# A helical minibinder against an Ancylostoma peptidase

A tyrosine in a target loop was the landmark of this site, with aromatic, aliphatic and polar side chains of the starting binder gathered around it. The target was a peptidase A1 domain-containing protein from Ancylostoma, possibly a single domain of it, and the binder had 72 residues. All structures and outcomes here were computed rather than measured, and real binding may differ.

Target sequence: MNGVRAAITGAGNVYGGEITYGGRDMQHCDHLIVYHNITLATYWQFKIHNFTSGDFSATSVLWVAMSDTVSPFIGAPVAIAEAIAKQFDANYNAEDDKYYINCNAKPTFVFGIGLDKYTIDPVNLVIEIREGECILALSGYHAPYWGPNWVFGIPFIRQYCNTYDVANKRIGFSKSRQN

Starting binder: DDDDDDDDFPEEFVRLVLKALEQLKKSGSKNDELMAKVLGYIEKFRNSKDPKEREYYLQQINDTLIEAEAKQ

This is the structural model for those sequences.
Amino acid sequence: MNGVRAAITGAGNVYGGEITYGGRDMQHCDHLIVYHNITLATYWQFKIHNFTSGDFSATSVLWVAMSDTVSPFIGAPVAIAEAIAKQFDANYNAEDDKYYINCNAKPTFVFGIGLDKYTIDPVNLVIEIREGECILALSGYHAPYWGPNWVFGIPFIRQYCNTYDVANKRIGFSKSRQN
Amino acid sequence: DDDDDDDDFPEEFVRLVLKALEQLKKSGSKNDELMAKVLGYIEKFRNSKDPKEREYYLQQINDTLIEAEAKQ
């Protein structure tokens, strides 16, 4: 686990700051920030168009994601979450709403956003909840047609520093560095 | 003809869905069942004046496309 979330407002804004997990990780954000326009200012929503994980790949001109600093998982449309789980032999447990996966699995999630690709590495997707017992950091989400289809929770924010640019109504992503 | 002062997002959603279907057809995708199902819901949406029915059809379009996307 390692990543940095940052809240940065542009010049002239009333709010700015950083959110750090694990102490000093905020020092490990790359200086190059790639910005994307948001579709709904108060909910940090933005368009994505592609998802790839292993041999599974899907595209849509209709997808909207929301950056969510308190969600512990990546939220995906339920049907896609089930396809991902099948790809990695993960088993859904309805009692706790978790996908159980082999701790040695190496899933990656790759998102197309604008002209860029964003990858979440296995270290941020496979969570050991007890010795030898692991879950995939993925939750199924049944989106209303007018709302976001994807939720970019903590696994994405550990992988990329998120910059919330209120003044320019855009969200920025920069690489989060671990060691 | 006179009920269009309305509901910009539902019609924008439908327009985007139609563009997506057109792109699938051009790519050589053979998904006639998907196309017919989505087009059927679009027609029902456009012929309905009941807000609850209109929302139901829009949701069915969304859910149908998600399932198709998951099968890629």

Binder helices 1 and 3 met at that tyrosine, target Tyr145. Both also reached the target loop of Val61, Leu62 and Trp63, and helix 3 ended against target Ala79 and Ile80. Each step made replacements in the incumbent, the best binder so far.

## The target's Tyr145 and Val61 loops

The first step combined p.Gln59Met, p.Glu67Thr and p.Gln72Ala. Binder Gln59 had hydrogen-bonded to the backbone of target Ala143 and Tyr145 and rested on Pro144. Binder Glu67 had grazed target Ala79, and binder Gln72 the target's Ser57 to Thr59. Judged against the incumbent, the set diminished predicted binding and was dropped. The variant could not be placed reliably, perhaps because methionine cannot make glutamine's hydrogen bonds, though no replacement was isolated.

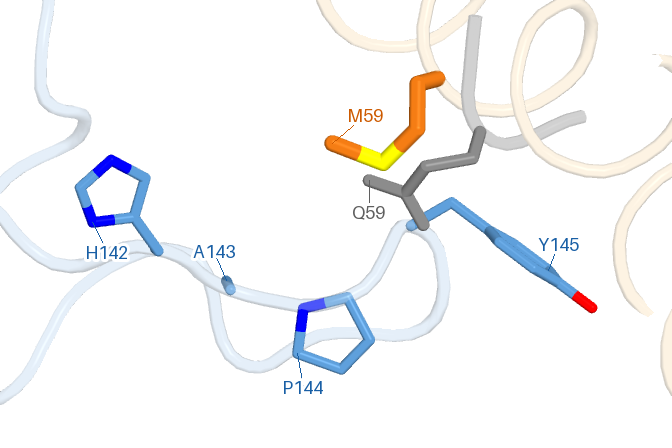
The p.Gln59Met replacement, with the old side chain gray, the new one orange, and target His142, Ala143, Pro144 and Tyr145 blue. Only one of the repeated predictions is pictured each time, with dashes for its possible hydrogen bonds; the discussion ignores those that don't recur across predictions.

Next came p.Phe9Trp and p.Glu55Trp. Both old residues had lain against target Tyr145, and the phenylalanine also against target Trp146. In terms of predicted binding, the pair made the binder far inferior to the incumbent. No dependable complex emerged, and two indole rings may have crowded this loop.

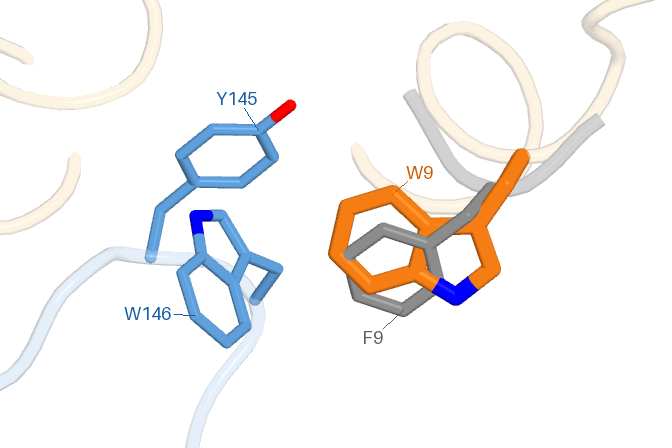
The p.Phe9Trp replacement beside target Tyr145 and Trp146, with the variant laid onto the earlier design's pose.

The single replacement p.Ala20Gln lengthened a helix 1 residue that had only brushed target Val61. So edited, the binder was expected to bind more strongly, and it became the incumbent. Its Gln20 hydrogen-bonded to the backbone of target Thr59 and Val61 and leaned on target Ser60, while binder Phe13 gained contact with target Leu62. The amide probably reached backbone groups that a methyl could not satisfy.

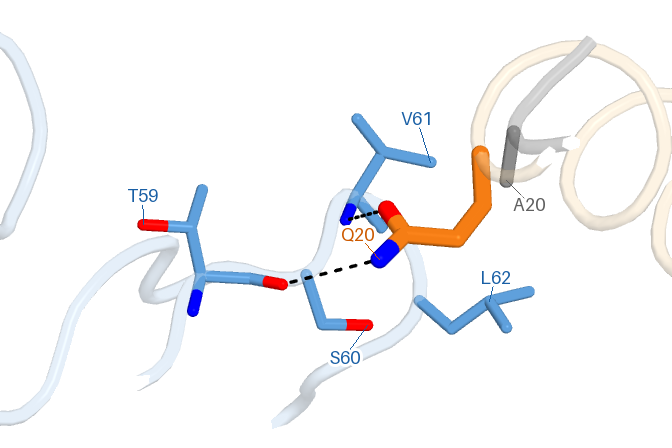
The p.Ala20Gln replacement with target Thr59, Ser60, Val61 and Leu62.

In helix 3, p.Glu55Lys and p.Leu58Gly altered residues pressed against target Tyr145, the glutamate also hydrogen-bonding to it. Against the incumbent, the pair was predicted to give a better binder, and both were carried forward. Each new residue merely skimmed the tyrosine, but binder Phe45, in helix 2, now met it. Binder Gln20 and Leu65 gained contact with target Leu62 as binder Val17 lost it. Removing bulk may have let the helices settle differently, although the charge reversal could also have contributed.

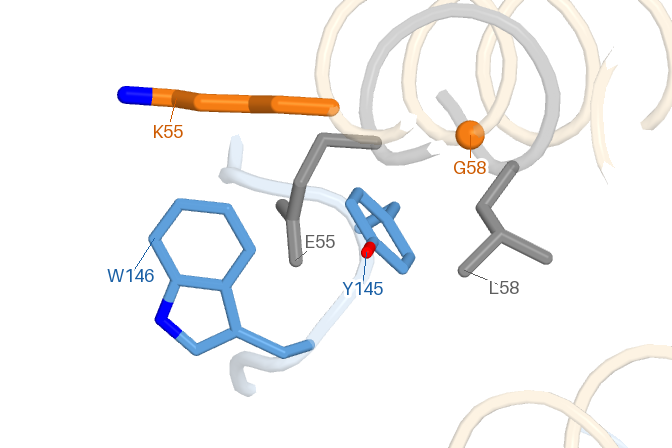
The p.Glu55Lys and p.Leu58Gly replacements with target Tyr145 and Trp146.

The following step paired p.Gln20Ile with p.Arg54Asp. Binder Gln20 had held the target backbone at Thr59 and Val61, whereas binder Arg54 had scarcely reached target Tyr145. Predicted affinity fell sharply. The binder's position was uncertain, plausibly because isoleucine lacks the amide, though the aspartate was not ruled out.

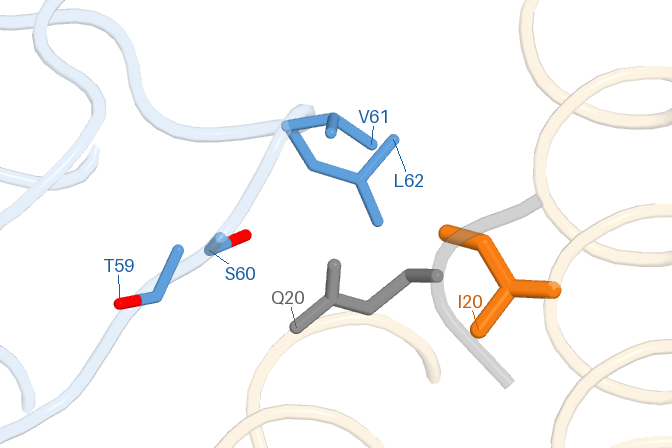
The p.Gln20Ile replacement with target Thr59 through Leu62.

With p.Lys19Glu, the charge was reversed on a helix 1 residue lying against target Val61. Judged against the incumbent, it conferred essentially no change in predicted binding and was not kept. Glutamate preserved the contact, which suggested that charge mattered little there.

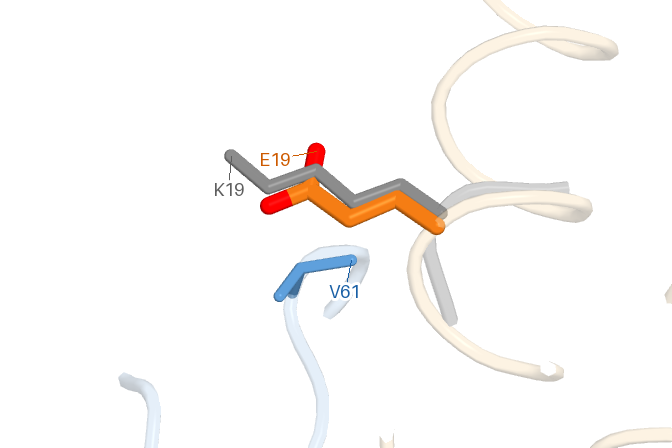
The p.Lys19Glu replacement beside target Val61.

Another step joined p.Phe13Met, p.Gln59Leu and p.Glu67Ala. Binder Phe13 had bridged target Leu62 and Tyr145, binder Gln59 had bonded to the tyrosine loop's backbone, and binder Glu67 had grazed target Ala79. In modelled binding, the variant was far inferior to the incumbent. It had no trustworthy placement, and losing the bridging ring, the amide or both could have been responsible.

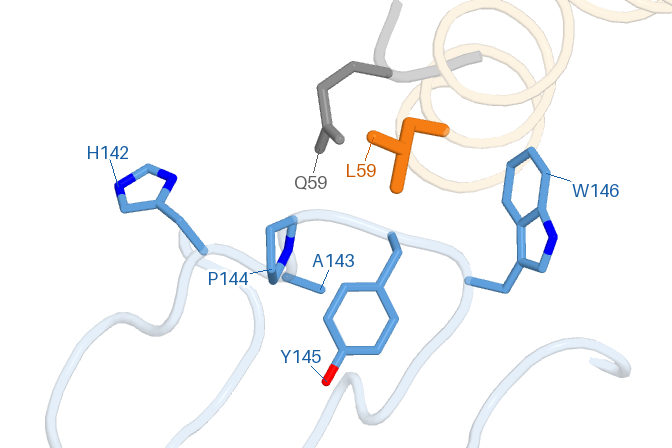
The p.Gln59Leu replacement with target His142 through Trp146.

The set p.Gln20Glu, p.Asn62Ser and p.Asp63Gln changed polar residues facing both loops. Binder Gln20 had bonded to target Thr59 and Val61, binder Asn62 had rested on target Tyr145, and binder Asp63 had hydrogen-bonded to target His142. So edited, the binder was expected to bind far less strongly. Its placement was unresolved. Charged glutamate cannot donate a hydrogen bond as glutamine does, which offered one explanation; disturbing the histidine contact offered another.

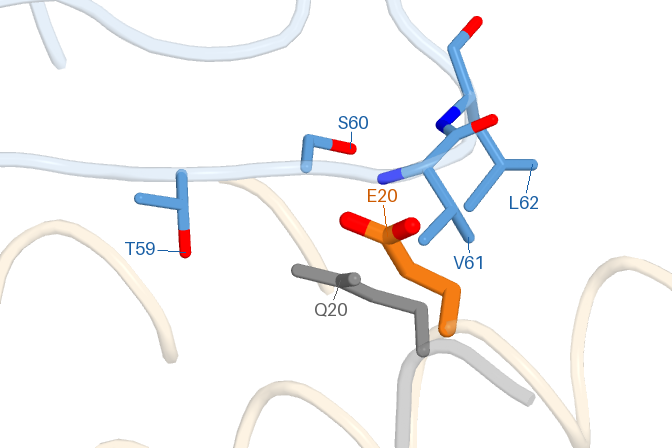
The p.Gln20Glu replacement near target Thr59 through Leu62, with the variant laid onto the earlier design's pose.

## The flanks of the two loops

The replacements p.Lys55Ala and p.Ala68Leu fell in helix 3, where the lysine had skimmed target Tyr145 and the alanine had no lasting target contact. Against the incumbent, they were predicted to leave binding about unchanged, and neither was kept. Contacts stayed as they were, so both side chains probably contributed little.

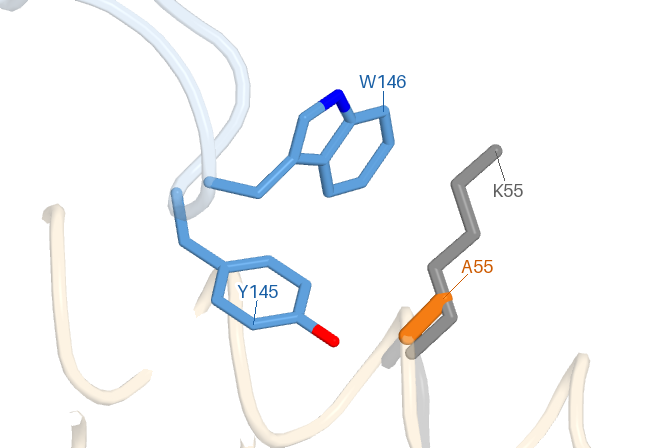
The p.Lys55Ala replacement with target Tyr145 and Trp146.

Then came p.Phe9Val, p.Lys55Leu and p.Glu67Val. The phenylalanine had sat against target Tyr145 and Trp146, while the lysine and glutamate had lightly touched target Tyr145 and Ala79, respectively. Predicted affinity was roughly flat, and the incumbent stayed. Binder Val9 retained both aromatic partners, binder Leu55 met target Pro144 and Trp146, and binder Val67 made no steady contact. Further packing appeared on target Tyr145 and Leu62, but binder Gln59 lost target Ala143 and Pro144, and binder Gln20 lost target Ser60. The gains and losses may have cancelled.

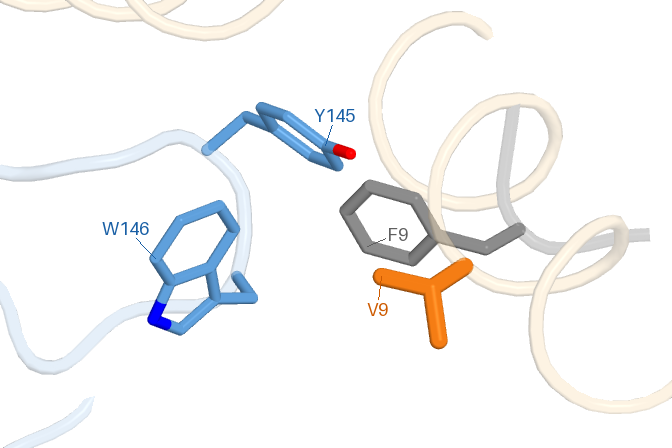
The p.Phe9Val replacement with target Tyr145 and Trp146.

The replacement p.Lys19Phe put a ring where lysine had lain against target Val61. Judged against the incumbent, it greatly diminished predicted binding. Phenylalanine kept that contact, but the binder shifted, gaining packing on target Phe56, Leu62 and Ile80. Binder Gln20 lost target Leu62, and binder Gln59 lost target Pro144 and its hydrogen bond to target Tyr145. The ring seemed to favor a position that suited those glutamines less well.

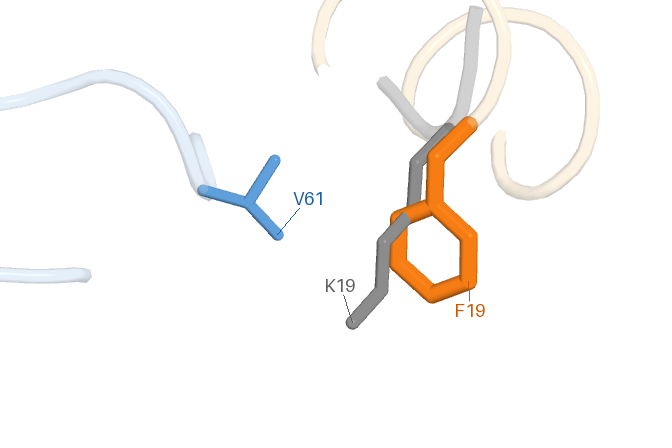
The p.Lys19Phe replacement beside target Val61.

At the same contact with target Val61, p.Lys19Leu introduced an aliphatic side chain. In terms of predicted binding, the variant was on par with the incumbent and was set aside. Leucine also rested on the valine, suggesting that phenylalanine's bulk or shape, more than its hydrophobicity, had been the difficulty.

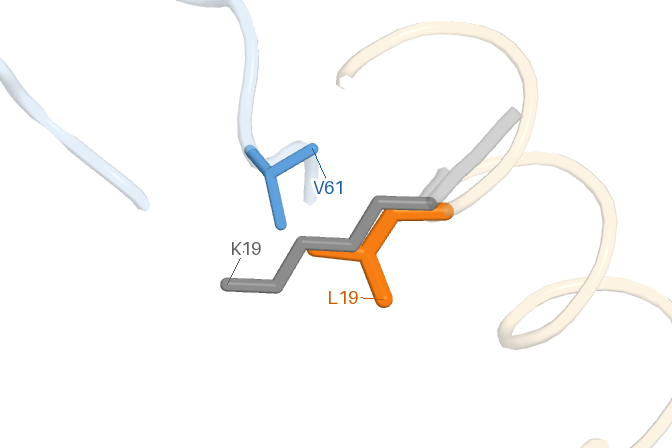
The p.Lys19Leu replacement beside target Val61.

The pair p.Gln20Thr and p.Gln72Trp replaced glutamines that had both bonded to the backbone of target Thr59. In this incumbent, binder Gln72 also bonded to that threonine's side chain and lay against target Ala58. With these replacements, the binder was expected to bind far less strongly. No reliable arrangement was found. Threonine may have been too short or tryptophan too bulky, but their effects were inseparable.

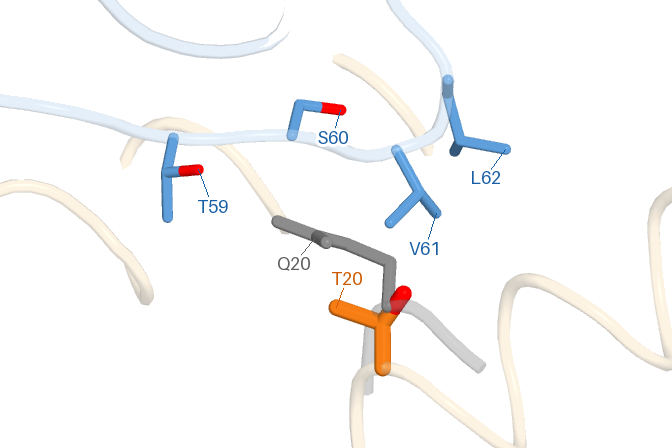
The p.Gln20Thr replacement with target Thr59 through Leu62.

## Between target Leu62 and Tyr145

One step brought together p.Pro10Asn, p.Gln23Leu and p.Asn62Ser. Binder Pro10 had made no steady contact, binder Gln23 had brushed target Val61, and binder Asn62 had rested on target Tyr145. Against the incumbent, the set was predicted to give a better binder, and all three were adopted. Binder Ser62 kept the tyrosine contact, binder Asn10 grazed that residue, and binder Lys55 now packed against it. Binder Leu23 still only brushed the valine. These small changes did not clearly explain the gain or single out a replacement.

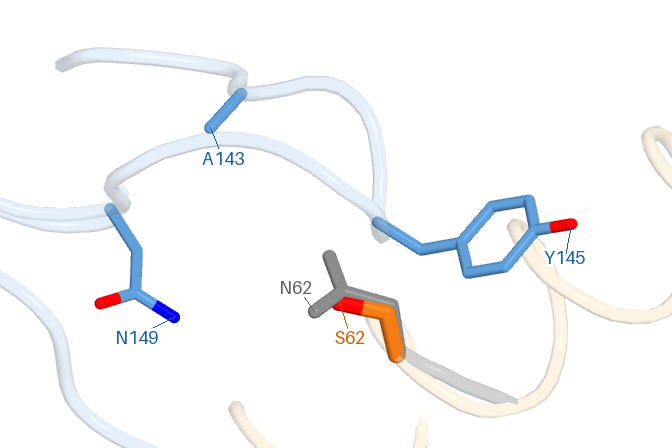
The p.Asn62Ser replacement with target Ala143, Tyr145 and Asn149.

In helix 1, p.Val17Phe enlarged a residue that had just reached target Leu62. Predicted affinity went down. The ring engaged target Leu62 and Tyr145, and binder Phe13 reached target Trp146, but binder Lys55, Asp63 and Leu65 lost their packing on target Tyr145, His142 and Leu62, respectively. Extra bulk on helix 1 apparently came at the expense of helix 3.

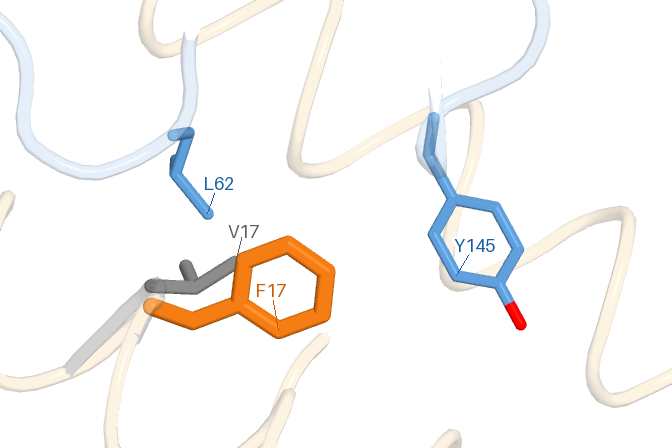
The p.Val17Phe replacement with target Leu62 and Tyr145.

The replacement p.Arg54Leu removed a helix 3 charge in marginal contact with target Tyr145. Judged against the incumbent, it conferred no real change in predicted binding and was not retained. Leucine was equally peripheral, while binder Asn10 gained a hydrogen bond to the tyrosine and binder Lys55 lost its packing there. The arginine therefore seemed dispensable.

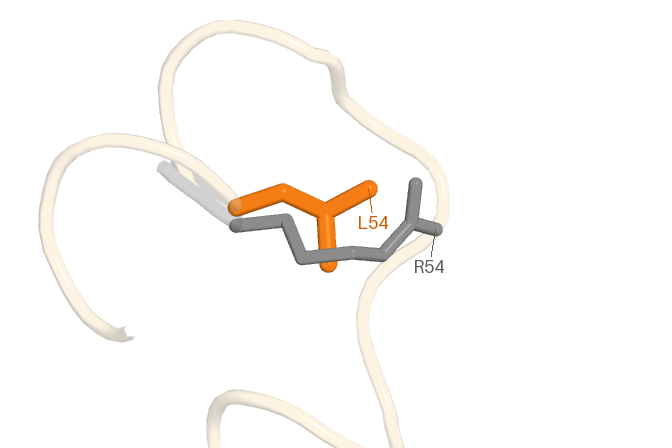
The p.Arg54Leu replacement, with no target residue near enough to be drawn.

## The patch around target Pro77 and Ile80

The next step coupled p.Gln20Tyr with p.Ile66Phe. Binder Gln20 had bonded and packed along target Thr59 to Leu62, and binder Ile66 had sat on target Pro77. In computed binding, the variant was far inferior to the incumbent. Binder Phe66 spread over target Leu62, Trp63, Pro77 and Asn149, but binder Tyr20 kept only packing on target Val61. The lost backbone hydrogen bonds probably outweighed the wider contact, although the phenylalanine was never tested alone.

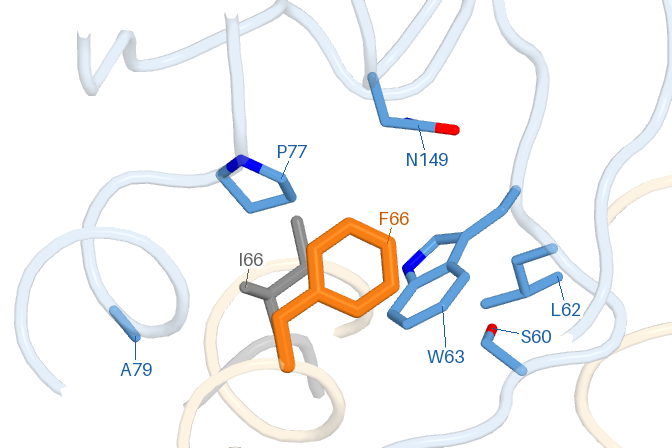
The p.Ile66Phe replacement with target Ser60, Leu62, Trp63, Pro77, Ala79 and Asn149.

Near the end of helix 3, p.Ala70Gln replaced a methyl nestled against target Ala79 and Ile80. So edited, the binder was expected to bind far less strongly. Glutamine met target Phe56 instead, while binder Asp63 and Glu69 lost packing on target His142 and Trp63, respectively. A long polar side chain likely fitted this close, nonpolar patch poorly.

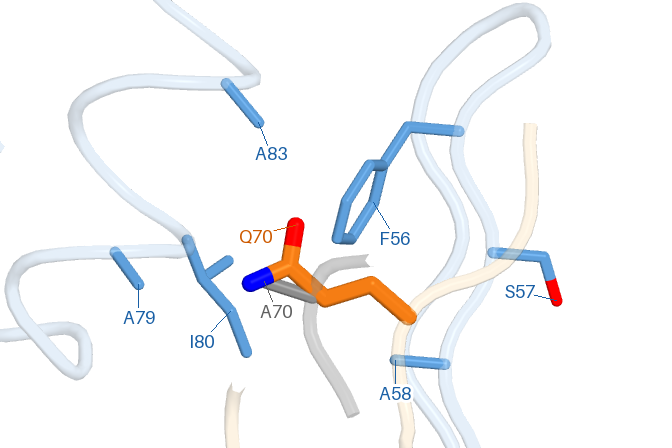
The p.Ala70Gln replacement with target Phe56, Ser57, Ala58, Ala79, Ile80 and Ala83.

## The whole interface

The best design carried p.Pro10Asn, p.Ala20Gln, p.Gln23Leu, p.Glu55Lys, p.Leu58Gly and p.Asn62Ser. It was predicted to bind far better than the starting binder, with a confidently modelled interface.

Final binder: DDDDDDDDFNEEFVRLVLKQLELLKKSGSKNDELMAKVLGYIEKFRNSKDPKERKYYGQQISDTLIEAEAKQ

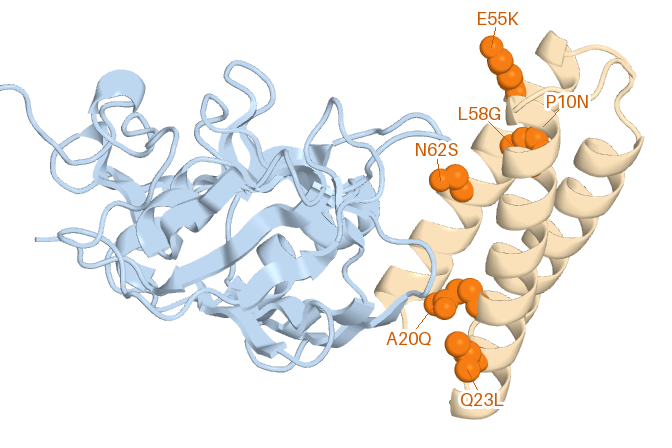
The final complex, with the target pale blue, the binder pale orange, and side chains that differ from the start as orange spheres.

The predictions favored glutamine amides bonded to the target's backbone: binder Gln20 at target Thr59 and Val61, and binder Gln59 at target Ala143 and Tyr145. Only Gln20 was shown to help on its own, but every variant replacing either glutamine fared worse, always alongside other replacements. Binder Asp63, Glu69 and Gln72 added hydrogen bonds to the target's His142, its Ser60 and Trp63, and its Thr59, respectively.

Around target Tyr145, the favored arrangement combined binder Phe9, Phe13 and Phe45 with Lys55 and small residues at 58 and 62, although valine at 9 was tolerated in one combination. Nonpolar binder Leu16 and Leu65 covered target Leu62, binder Ile66 met target Pro77, and a small alanine at binder position 70 suited target Ala79 and Ile80.

Binder positions 19, 54 and 55 accepted some variety. The predictions argued against phenylalanine at 17 or 19, paired tryptophans at 9 and 55, and glutamine at 70. Added packing brought no predicted gain when it cost hydrogen bonds to the target's backbone.